# Pairing a minibinder with a strand and loop of ADP-ribose pyrophosphatase

This site on ADP-ribose pyrophosphatase sets a β-strand beside a loop rich in both lysine and aspartate. A binder has to satisfy exposed backbone groups and accommodate charges of either sign, while covering enough nonpolar surface to repay the cost of displacing water.

Target sequence: MRRSPSLAVDIIILIGNKLVLIKRENEPFKDCFAIPGGFVEYGETVETAAIREAKEETGLDVKNLSFFRVYSDPDRDPRGHTISIVFNGEGKGIPKAGDDARELYLFDLDKIPDNLAFDHNKIIQDFFEKYKVG

Starting minibinder, 73 residues: MTEEEREKIFERVAEVAKKAFENGEELDLSLFDDLEENGVKLKIDEDGDVLVYFKDENGNIVVRAVRLKRKKQ

Co-folded model of the target and the binder:
Amino acid sequence: MRRSPSLAVDIIILIGNKLVLIKRENEPFKDCFAIPGGFVEYGETVETAAIREAKEETGLDVKNLSFFRVYSDPDRDPRGHTISIVFNGEGKGIPKAGDDARELYLFDLDKIPDNLAFDHNKIIQDFFEKYKVG
Amino acid sequence: MTEEEREKIFERVAEVAKKAFENGEELDLSLFDDLEENGVKLKIDEDGDVLVYFKDENGNIVVRAVRLKRKKQ
């Protein structure tokens, strides 16, 4: 049997001048902030996964979904080798945390925290450098 | 508002909302007028869940939700 990395998506969601982040409830990176995202499920495209995860975790629809970049460092996820396909888009609708235990944050672009999970600090920095947002 | 303060407020809202749901009663948001006077916003969404909006110590918007309906099994 071949071993293969897991596949995840993460979605940089902007509502106007605010970035949507979740506060993680569980290890790894408990109490750190994270870009909304999750694992791609068998049978779905990465674009479908991105829209689904955004809706599940933030209650938001995503307009103008656009591929940004792949992040594939084998060590980026302490749970196991995971590749993330990162998208960005505009959040539409009313933000809603994914479950009772979670806090969903809307950060002004000049107030984004440093304590981000995984490689998400690099992802956000790369995004702002490319698109000059914030 | 600190994380500890937000947690206490959320627990109060969740307890009241869940009791109303269990009893088949409408949630009366006027029970939380004191919270709205202190900058907490509440909303019942189209799914019947209660959204609670806070500001953290830095003025960032923080959203929690009391989930009252189950996913279909």
């Amino acid at each position: 049997m071949r071993r293969s990395p897991s596949l995840a998506v993460d979605i940089i969601i902007l509502i106007g001048n605010k970035l949507v982040l979740i506060k993680r409830e569980n290890e790894p990176f408990k109490d750190c902030f994270a870009i909304p995202g999750g694992f791609v499920e068998y049978g779905e495209t990465v674009e479908t996964a991105a829209i689904r995860e955004a809706k599940e975790e933030t209650g938001l629809d995503v307009k103008n979904l656009s591929f940004f970049r792949v992040y594939s460092d084998p060590d980026r996820d302490p749970r196991g080798h995971t590749i993330s396909i990162v998208f960005n888009g505009e959040g539409k609708g009313i933000p809603k945390a994914g479950d009772d235990a979670r806090e969903l944050y809307l950060f002004d672009l000049d107030k984004i925290p440093d304590n981000l999970a995984f490689d998400h600090n690099k992802i956000i920095q790369d995004f702002f450098e490319k698109y000059k947002v914030g | 508002m600190t994380e500890e303060e937000r947690e206490k407020i959320f627990e109060r809202v969740a307890e009241v909302a869940k009791k109303a749901f269990e009893n088949g009663e409408e949630l009366d948001l006027s029970l939380f007028d004191d919270l709205e006077e202190n900058g907490v916003k509440l909303k019942i969404d189209e799914d019947g869940d209660v959204l609670v909006y806070f500001k953290d110590e830095n003025g960032n918007i923080v959203v929690r939700a009391v989930r009252l309906k189950r996913k279909k099994q």

All structures and outcomes here are computed, not measured. In the starting model, the binder's third strand pairs with target Leu104 and Leu106, with its first helix and several loops alongside. Each design is built from, and compared with, the best one so far, called the reference.

## 1. R6M, N60F and R64H

With R6M, N60F and R64H applied, predicted binding is greatly reduced. In the reference, binder Arg6 forms a salt bridge with target Glu103 and hydrogen-bonds to Tyr105. Binder Asn60 rests against target Phe107, and binder Arg64 hydrogen-bonds to the target's Asp100 backbone. The variant cannot be placed reliably. Losing both arginines beside an acidic patch is a plausible cause, though no substitution is isolated.

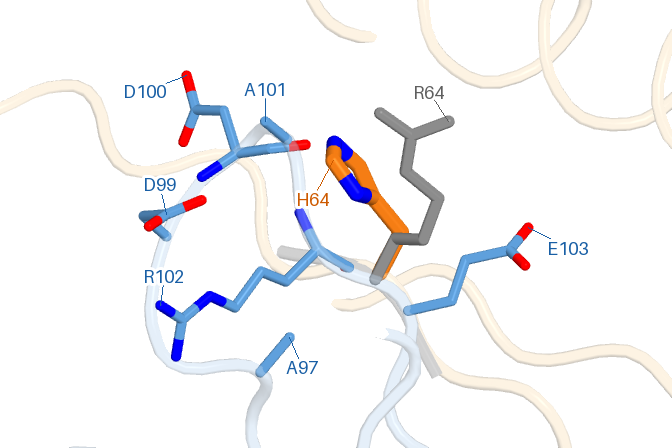
R64H laid onto the earlier design's pose near target Asp100 and Glu103, with the old side chain gray, the new one orange and target residues blue. Dashes in these pictures mark polar contacts in a single prediction; some don't hold up in repeat predictions, and the text doesn't count them.

## 2. R67H

R67H is predicted to bind more tightly and becomes the reference. Arg67, in a binder loop, brings positive charge close to target Lys96. Histidine keeps the hydrogen bonds to target Ala97 and Asp100 and lies along Gly98 to Asp100. Being mostly neutral, it probably relieves repulsion, outweighing the lost hydrogen bonds to target Gly98 and, from binder Asn58, to target Lys111.

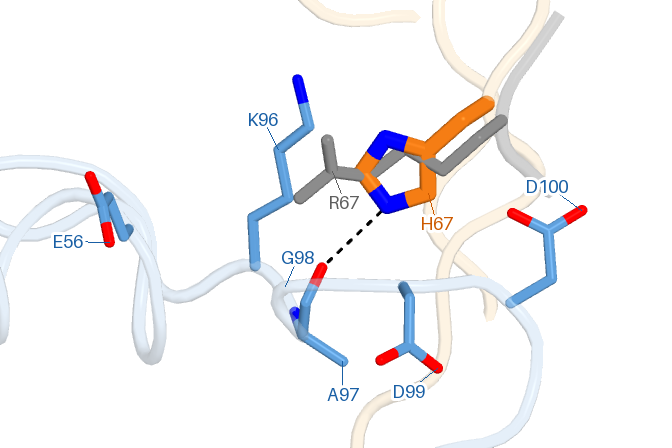
R67H beside the target loop from Lys96 to Asp100.

## 3. D45E, V62A and A65V

Together, D45E, V62A and A65V severely impair modelled binding. On the binder's first strand, Glu45 fails to reproduce the aspartate's salt bridge to target Lys96. On the third, Ala62 keeps target Tyr105 but no longer reaches Glu103, while Val65 presses against target Lys96. Binder His67 also loses its hydrogen bond to target Ala97, so the cost may be shared.

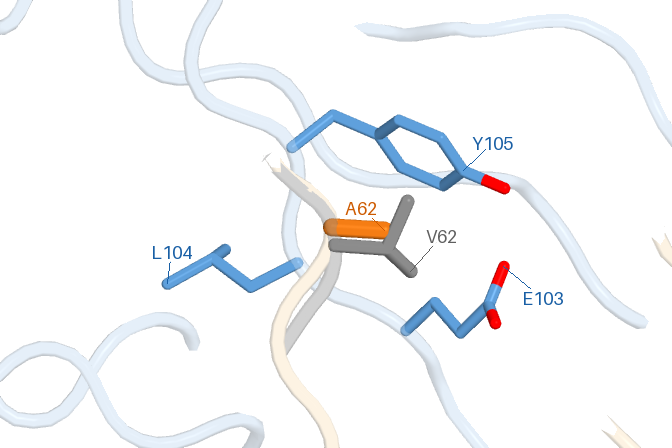
V62A opposite target Glu103, Leu104 and Tyr105.

## 4. R6K, R64F and A65L

The variant with R6K, R64F and A65L is expected to associate far less readily than the reference. No dependable pose emerges. Binder Lys6 preserves the charge, but Phe64 cannot donate arginine's hydrogen bond to target Asp100, and Leu65 may crowd a loop that alanine only grazes.

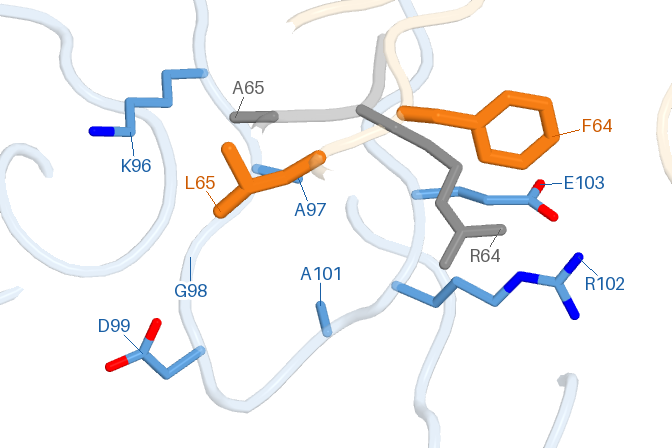
R64F and A65L near target Lys96, Ala97 and Glu103.

## 5. K43I, V63W and H67Y

K43I, V63W and H67Y make a much weaker predicted binder. Binder Trp63 keeps the strand pairing and reaches target Ile94 and Pro95, but neither Ile43 nor Tyr67 holds a lasting contact. Binder Phe10, Lys18 and Arg64 all let go of target Asp100. The added nonpolar contact apparently cannot compensate for releasing the loop.

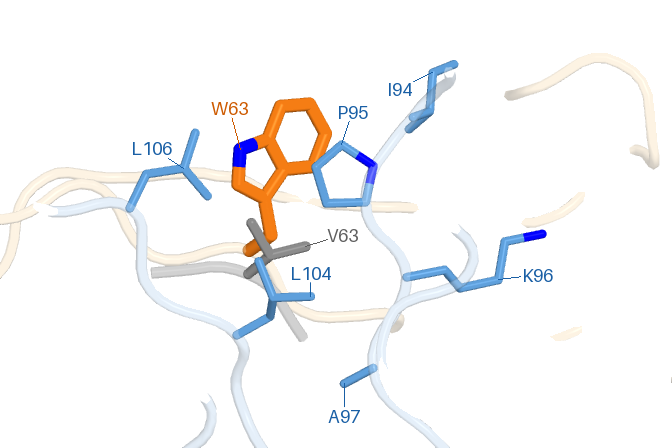
V63W near target Ile94, Pro95 and Leu104.

## 6. V63I, A65T and H67R

With V63I, A65T and H67R, predicted binding is roughly maintained, and the reference stays. Binder Ile63 nestles against target Pro95, Leu104 and Leu106, and Thr65 hydrogen-bonds to the target's Ala97 backbone. These gains may offset the return of binder Arg67's charge beside target Lys96.

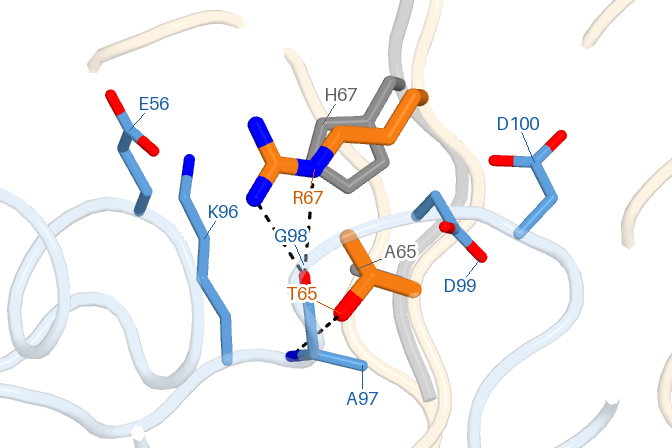
H67R and A65T along target Lys96 to Asp100.

## 7. D56G, V63I and R64K

The D56G, V63I and R64K variant is predicted to bind more loosely. Binder Lys64 keeps arginine's contacts with target Asp100 and Glu103, and Ile63 again meets target Pro95 and Leu106. Gly56 gives up a faint contact with target Tyr105, which also loses its hydrogen bond to binder Arg6. Glycine may loosen the binder's second strand, but the contacts do not settle the cause.

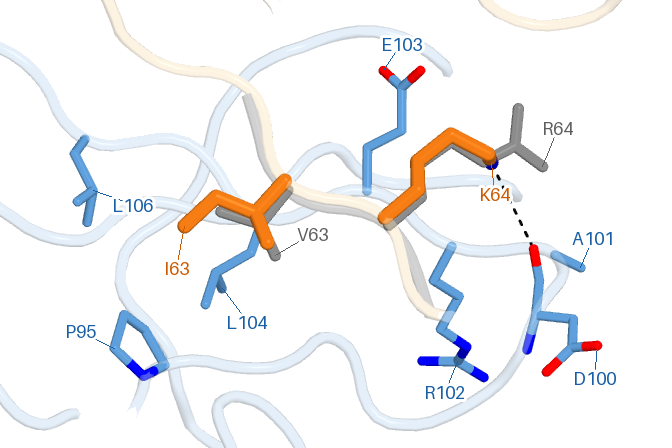
V63I and R64K near target Pro95, Asp100, Glu103 and Leu106.

## 8. L51Y, I61L and H67R

Combining L51Y, I61L and H67R sharply impairs computed binding. Binder Tyr51 still touches target Lys96, but binder Asp47 and Asp49 lose their salt bridges to it, perhaps displaced by the larger ring. Binder Leu61 keeps the strand pairing while losing target Lys18, and Arg67 no longer holds target Asp100.

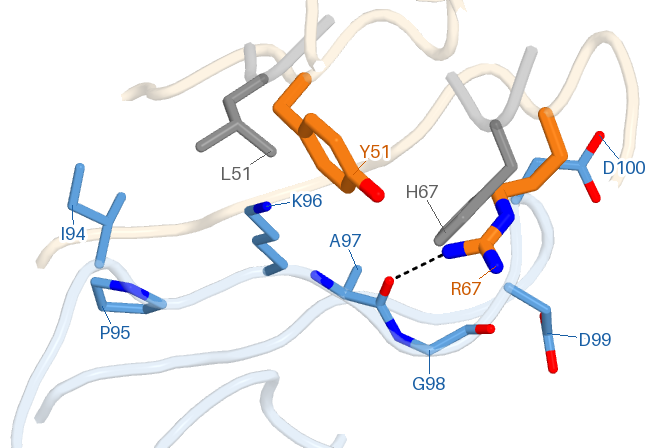
H67R and L51Y near target Ile94 to Asp100.

## 9. D49Y

The D49Y variant is expected to associate much less readily. Asp49, on the binder's second strand, both touches target Lys96 and pairs with its charge. Tyrosine preserves only the touch, and binder His67 slips from target Ala97, Gly98 and Asp99. This lone substitution suggests that the carboxylate helps seat the whole loop.

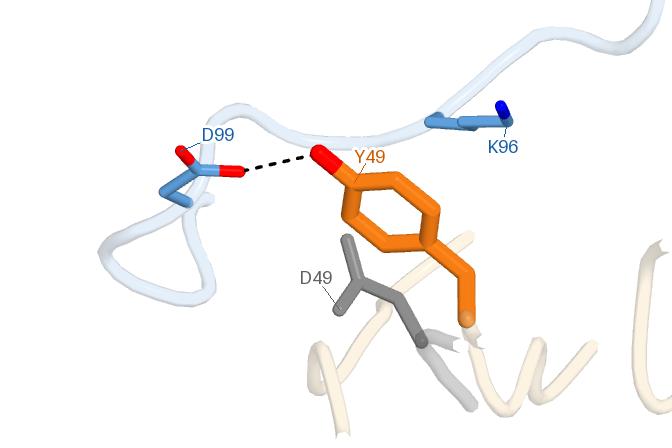
D49Y beside target Lys96 and Asp99.

## 10. N60D, A65L and H67R

N60D, A65L and H67R give a far weaker predicted binder, with no trustworthy pose. Binder Asp60 would put a charge against target Phe107, and Arg67 restores one near target Lys96. Leu65 also appears in design 4, which makes its bulk a suspect without proving it responsible.

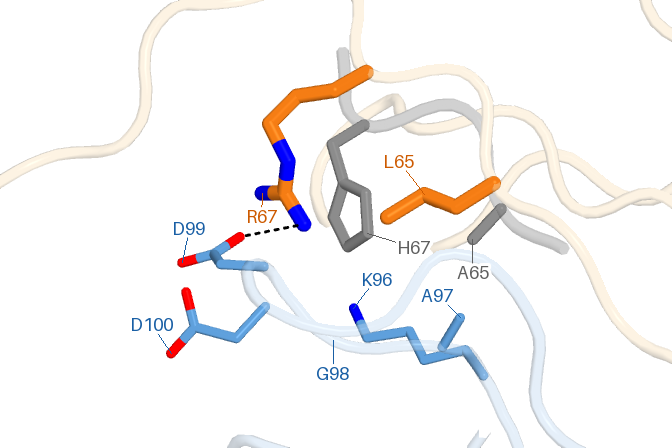
H67R and A65L beside target Lys96 to Asp100.

## 11. K43R, D49Q and A65E

With K43R, D49Q and A65E applied, predicted binding falls steeply. Binder Arg43 gains contact with target Ile94, and Glu65 hydrogen-bonds to the target's Gly98 backbone. However, neutral Gln49 leaves target Lys96, binder Asp47 loses its salt bridge there, and His67 releases target Ala97 and Gly98. The pattern resembles D49Y and again points to the missing carboxylate.

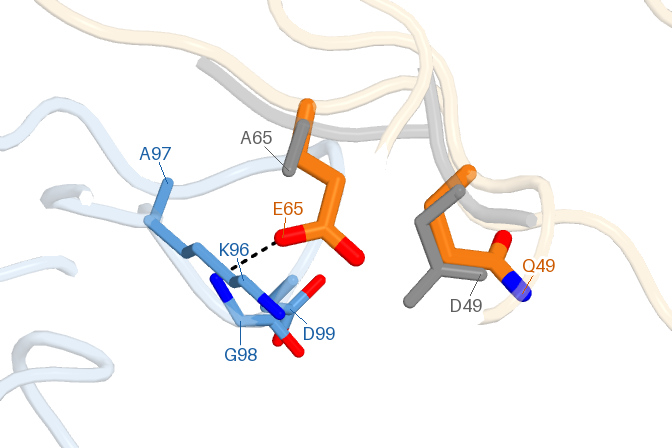
A65E and D49Q near target Lys96 and Gly98.

## 12. N58E

N58E is predicted to be on par with the reference and is not kept. Either side chain in this binder loop only brushes target Lys111, and the added charge forms no salt bridge.

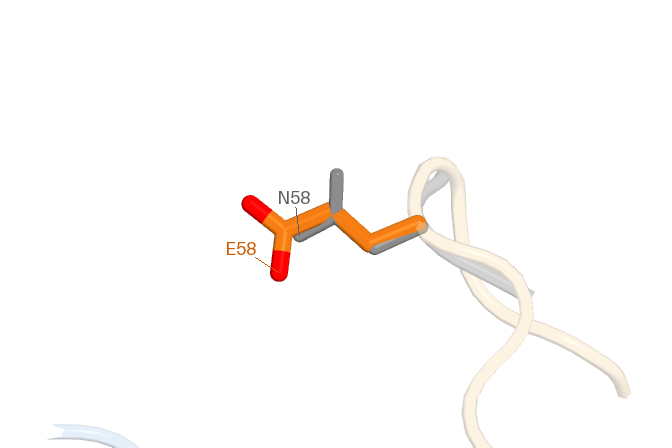
N58E, with no target residue close enough to be drawn.

## 13. E3S, F10D and D49E

E3S, F10D and D49E together badly impair modelled binding, leaving the pose unresolved. Binder Ser3 cannot form glutamate's salt bridge to target Lys23, and Asp10 replaces a ring resting on target Asp100 with a like charge. Binder Glu49 keeps its charge but lengthens its reach, an effect that cannot be separated here.

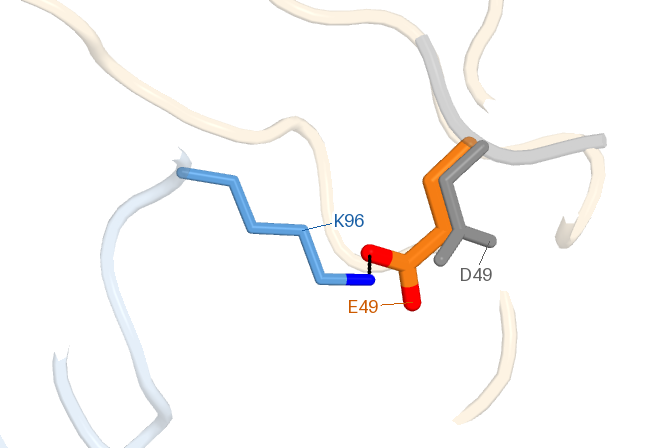
D49E beside target Lys96.

## 14. E3M

The E3M variant is expected to associate about as readily as the reference, which stays. Methionine on the binder's first helix reduces the salt bridge with target Lys23 to a glancing contact. That ion pair appears dispensable, so its loss is unlikely to explain design 13.

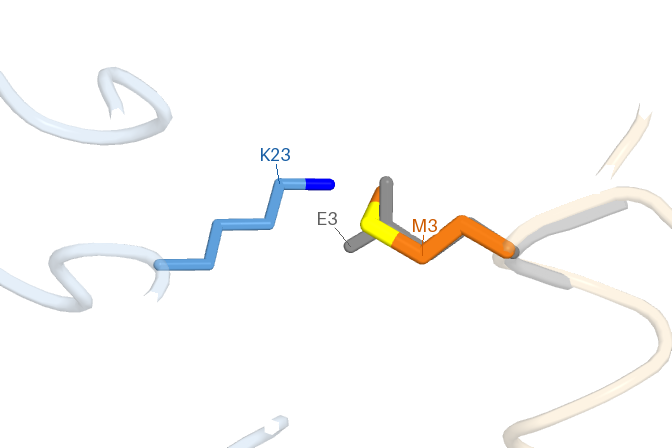
E3M beside target Lys23.

## 15. K18R, D47E and Y53F

K18R, D47E and Y53F make a stronger predicted binder, which becomes the reference. Binder Arg18 retains the salt bridge to target Asp100, Glu47 retains the one to target Lys96, and Phe53, like tyrosine, skims target Ile94 and Pro95. Elsewhere, binder Val63 gains contact with target Pro95, and Asn58 regains its backbone hydrogen bond to target Lys111. Slightly longer charged side chains may improve the seating, but the credit belongs to the set.

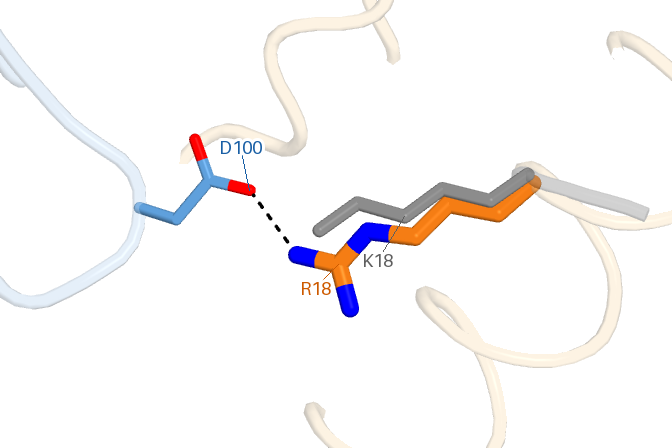
Binder substitution K18R beside target Asp100.

## 16. K8R, K43R and V63I

With K8R, K43R and V63I, predicted binding is essentially maintained, so none is carried forward. Binder position 8 stays clear of the target. Binder Arg43 leans on target Ile94, and Ile63 adds side-chain contact with target Leu104 and Leu106, yet the extra packing brings no evident benefit.

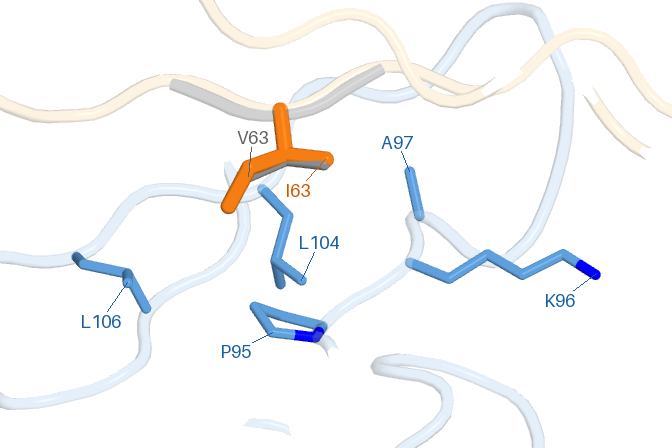
V63I near target Pro95, Leu104 and Leu106.

## 17. E7Q

E7Q is computed to be level with the reference and is not retained. Neither side chain at this binder helix position engages the target persistently, which probably explains the indifference to charge. Binder Glu3 comes near the like charge of target Glu103 without apparent cost.

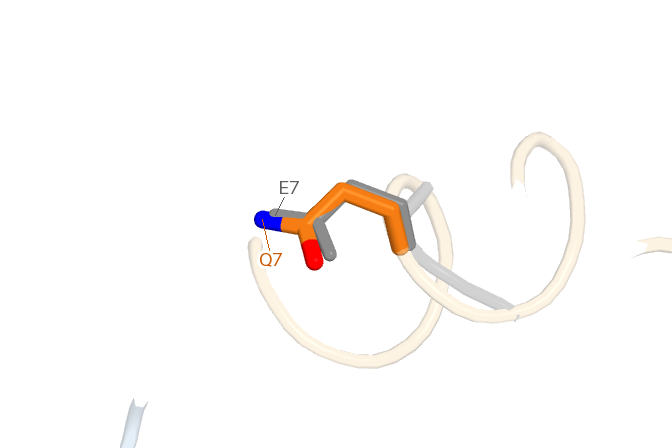
E7Q, with no target residue near enough to be shown.

## 18. K43R, L51V and V63I

K43R, L51V and V63I hardly move predicted binding, and the reference stands. Binder Val51 touches target Ile94 and Lys96, Ile63 meets target Pro95 and Leu106, and Arg43 only grazes target Ile94. Binder Asp49 loses its packing against target Lys96 but keeps the salt bridge, suggesting that the charge pairing matters more.

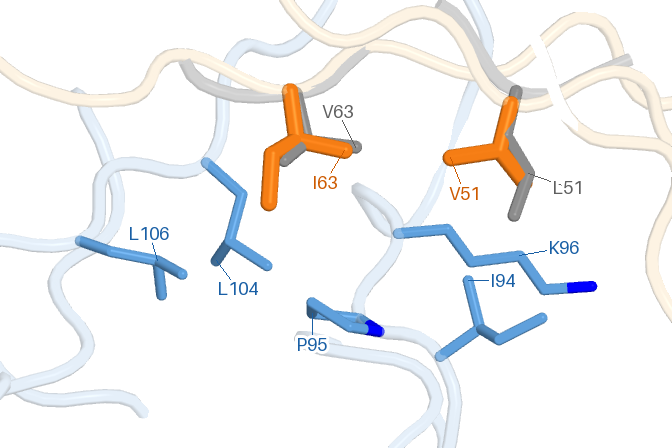
V63I and L51V near target Ile94, Lys96 and Leu106.

## What this target wants from a binder

The best design overall is design 15, which carries R67H, K18R, D47E and Y53F. It is predicted to bind better than the starting design, with a confidently modelled interface.

Final sequence: MTEEEREKIFERVAEVARKAFENGEELDLSLFDDLEENGVKLKIDEEGDVLVFFKDENGNIVVRAVHLKRKKQ

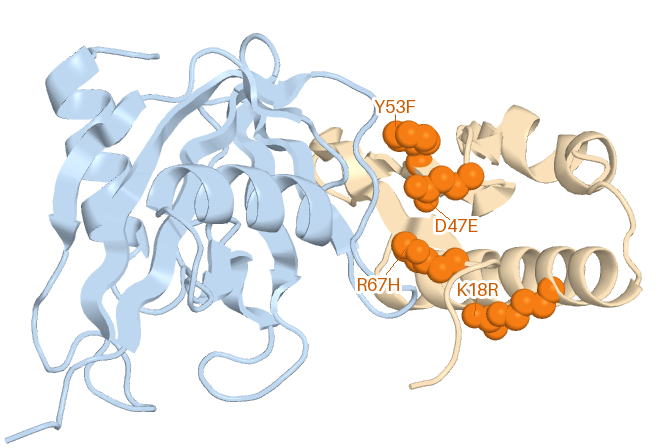
The final complex, with the target pale blue, the binder pale orange and side chains that differ from the start as orange spheres.

The predictions favor backbone pairing of binder positions 61 and 63 with target Leu106 and Leu104, supported by compact aliphatic side chains: Ile61, Val62, and valine or isoleucine at 63. Around target Lys96 they favor the binder's acidic cluster of Asp45, Glu47 and Asp49, with leucine or valine at 51. Asp49 has the most direct support, since replacing it alone with tyrosine is very costly.

Along the target loop, the models prefer histidine to arginine at binder position 67, and a small residue at 65, either alanine or, in one combination, threonine. Binder Phe10, Arg18 and Arg64 hold target Asp100, while Arg6 engages target Glu103 and Tyr105, although these are changed only in combinations. Binder positions 3, 7 and 58 tolerate the single substitutions tried.

The predictions argue against removing the acids that hold target Lys96 or bringing positive charge close to it. Less directly, they disfavor large rings at binder positions 51, 63 and 67, bulk at 65, and any added contact that comes at the expense of the grip on the target's Lys96 to Asp100 loop.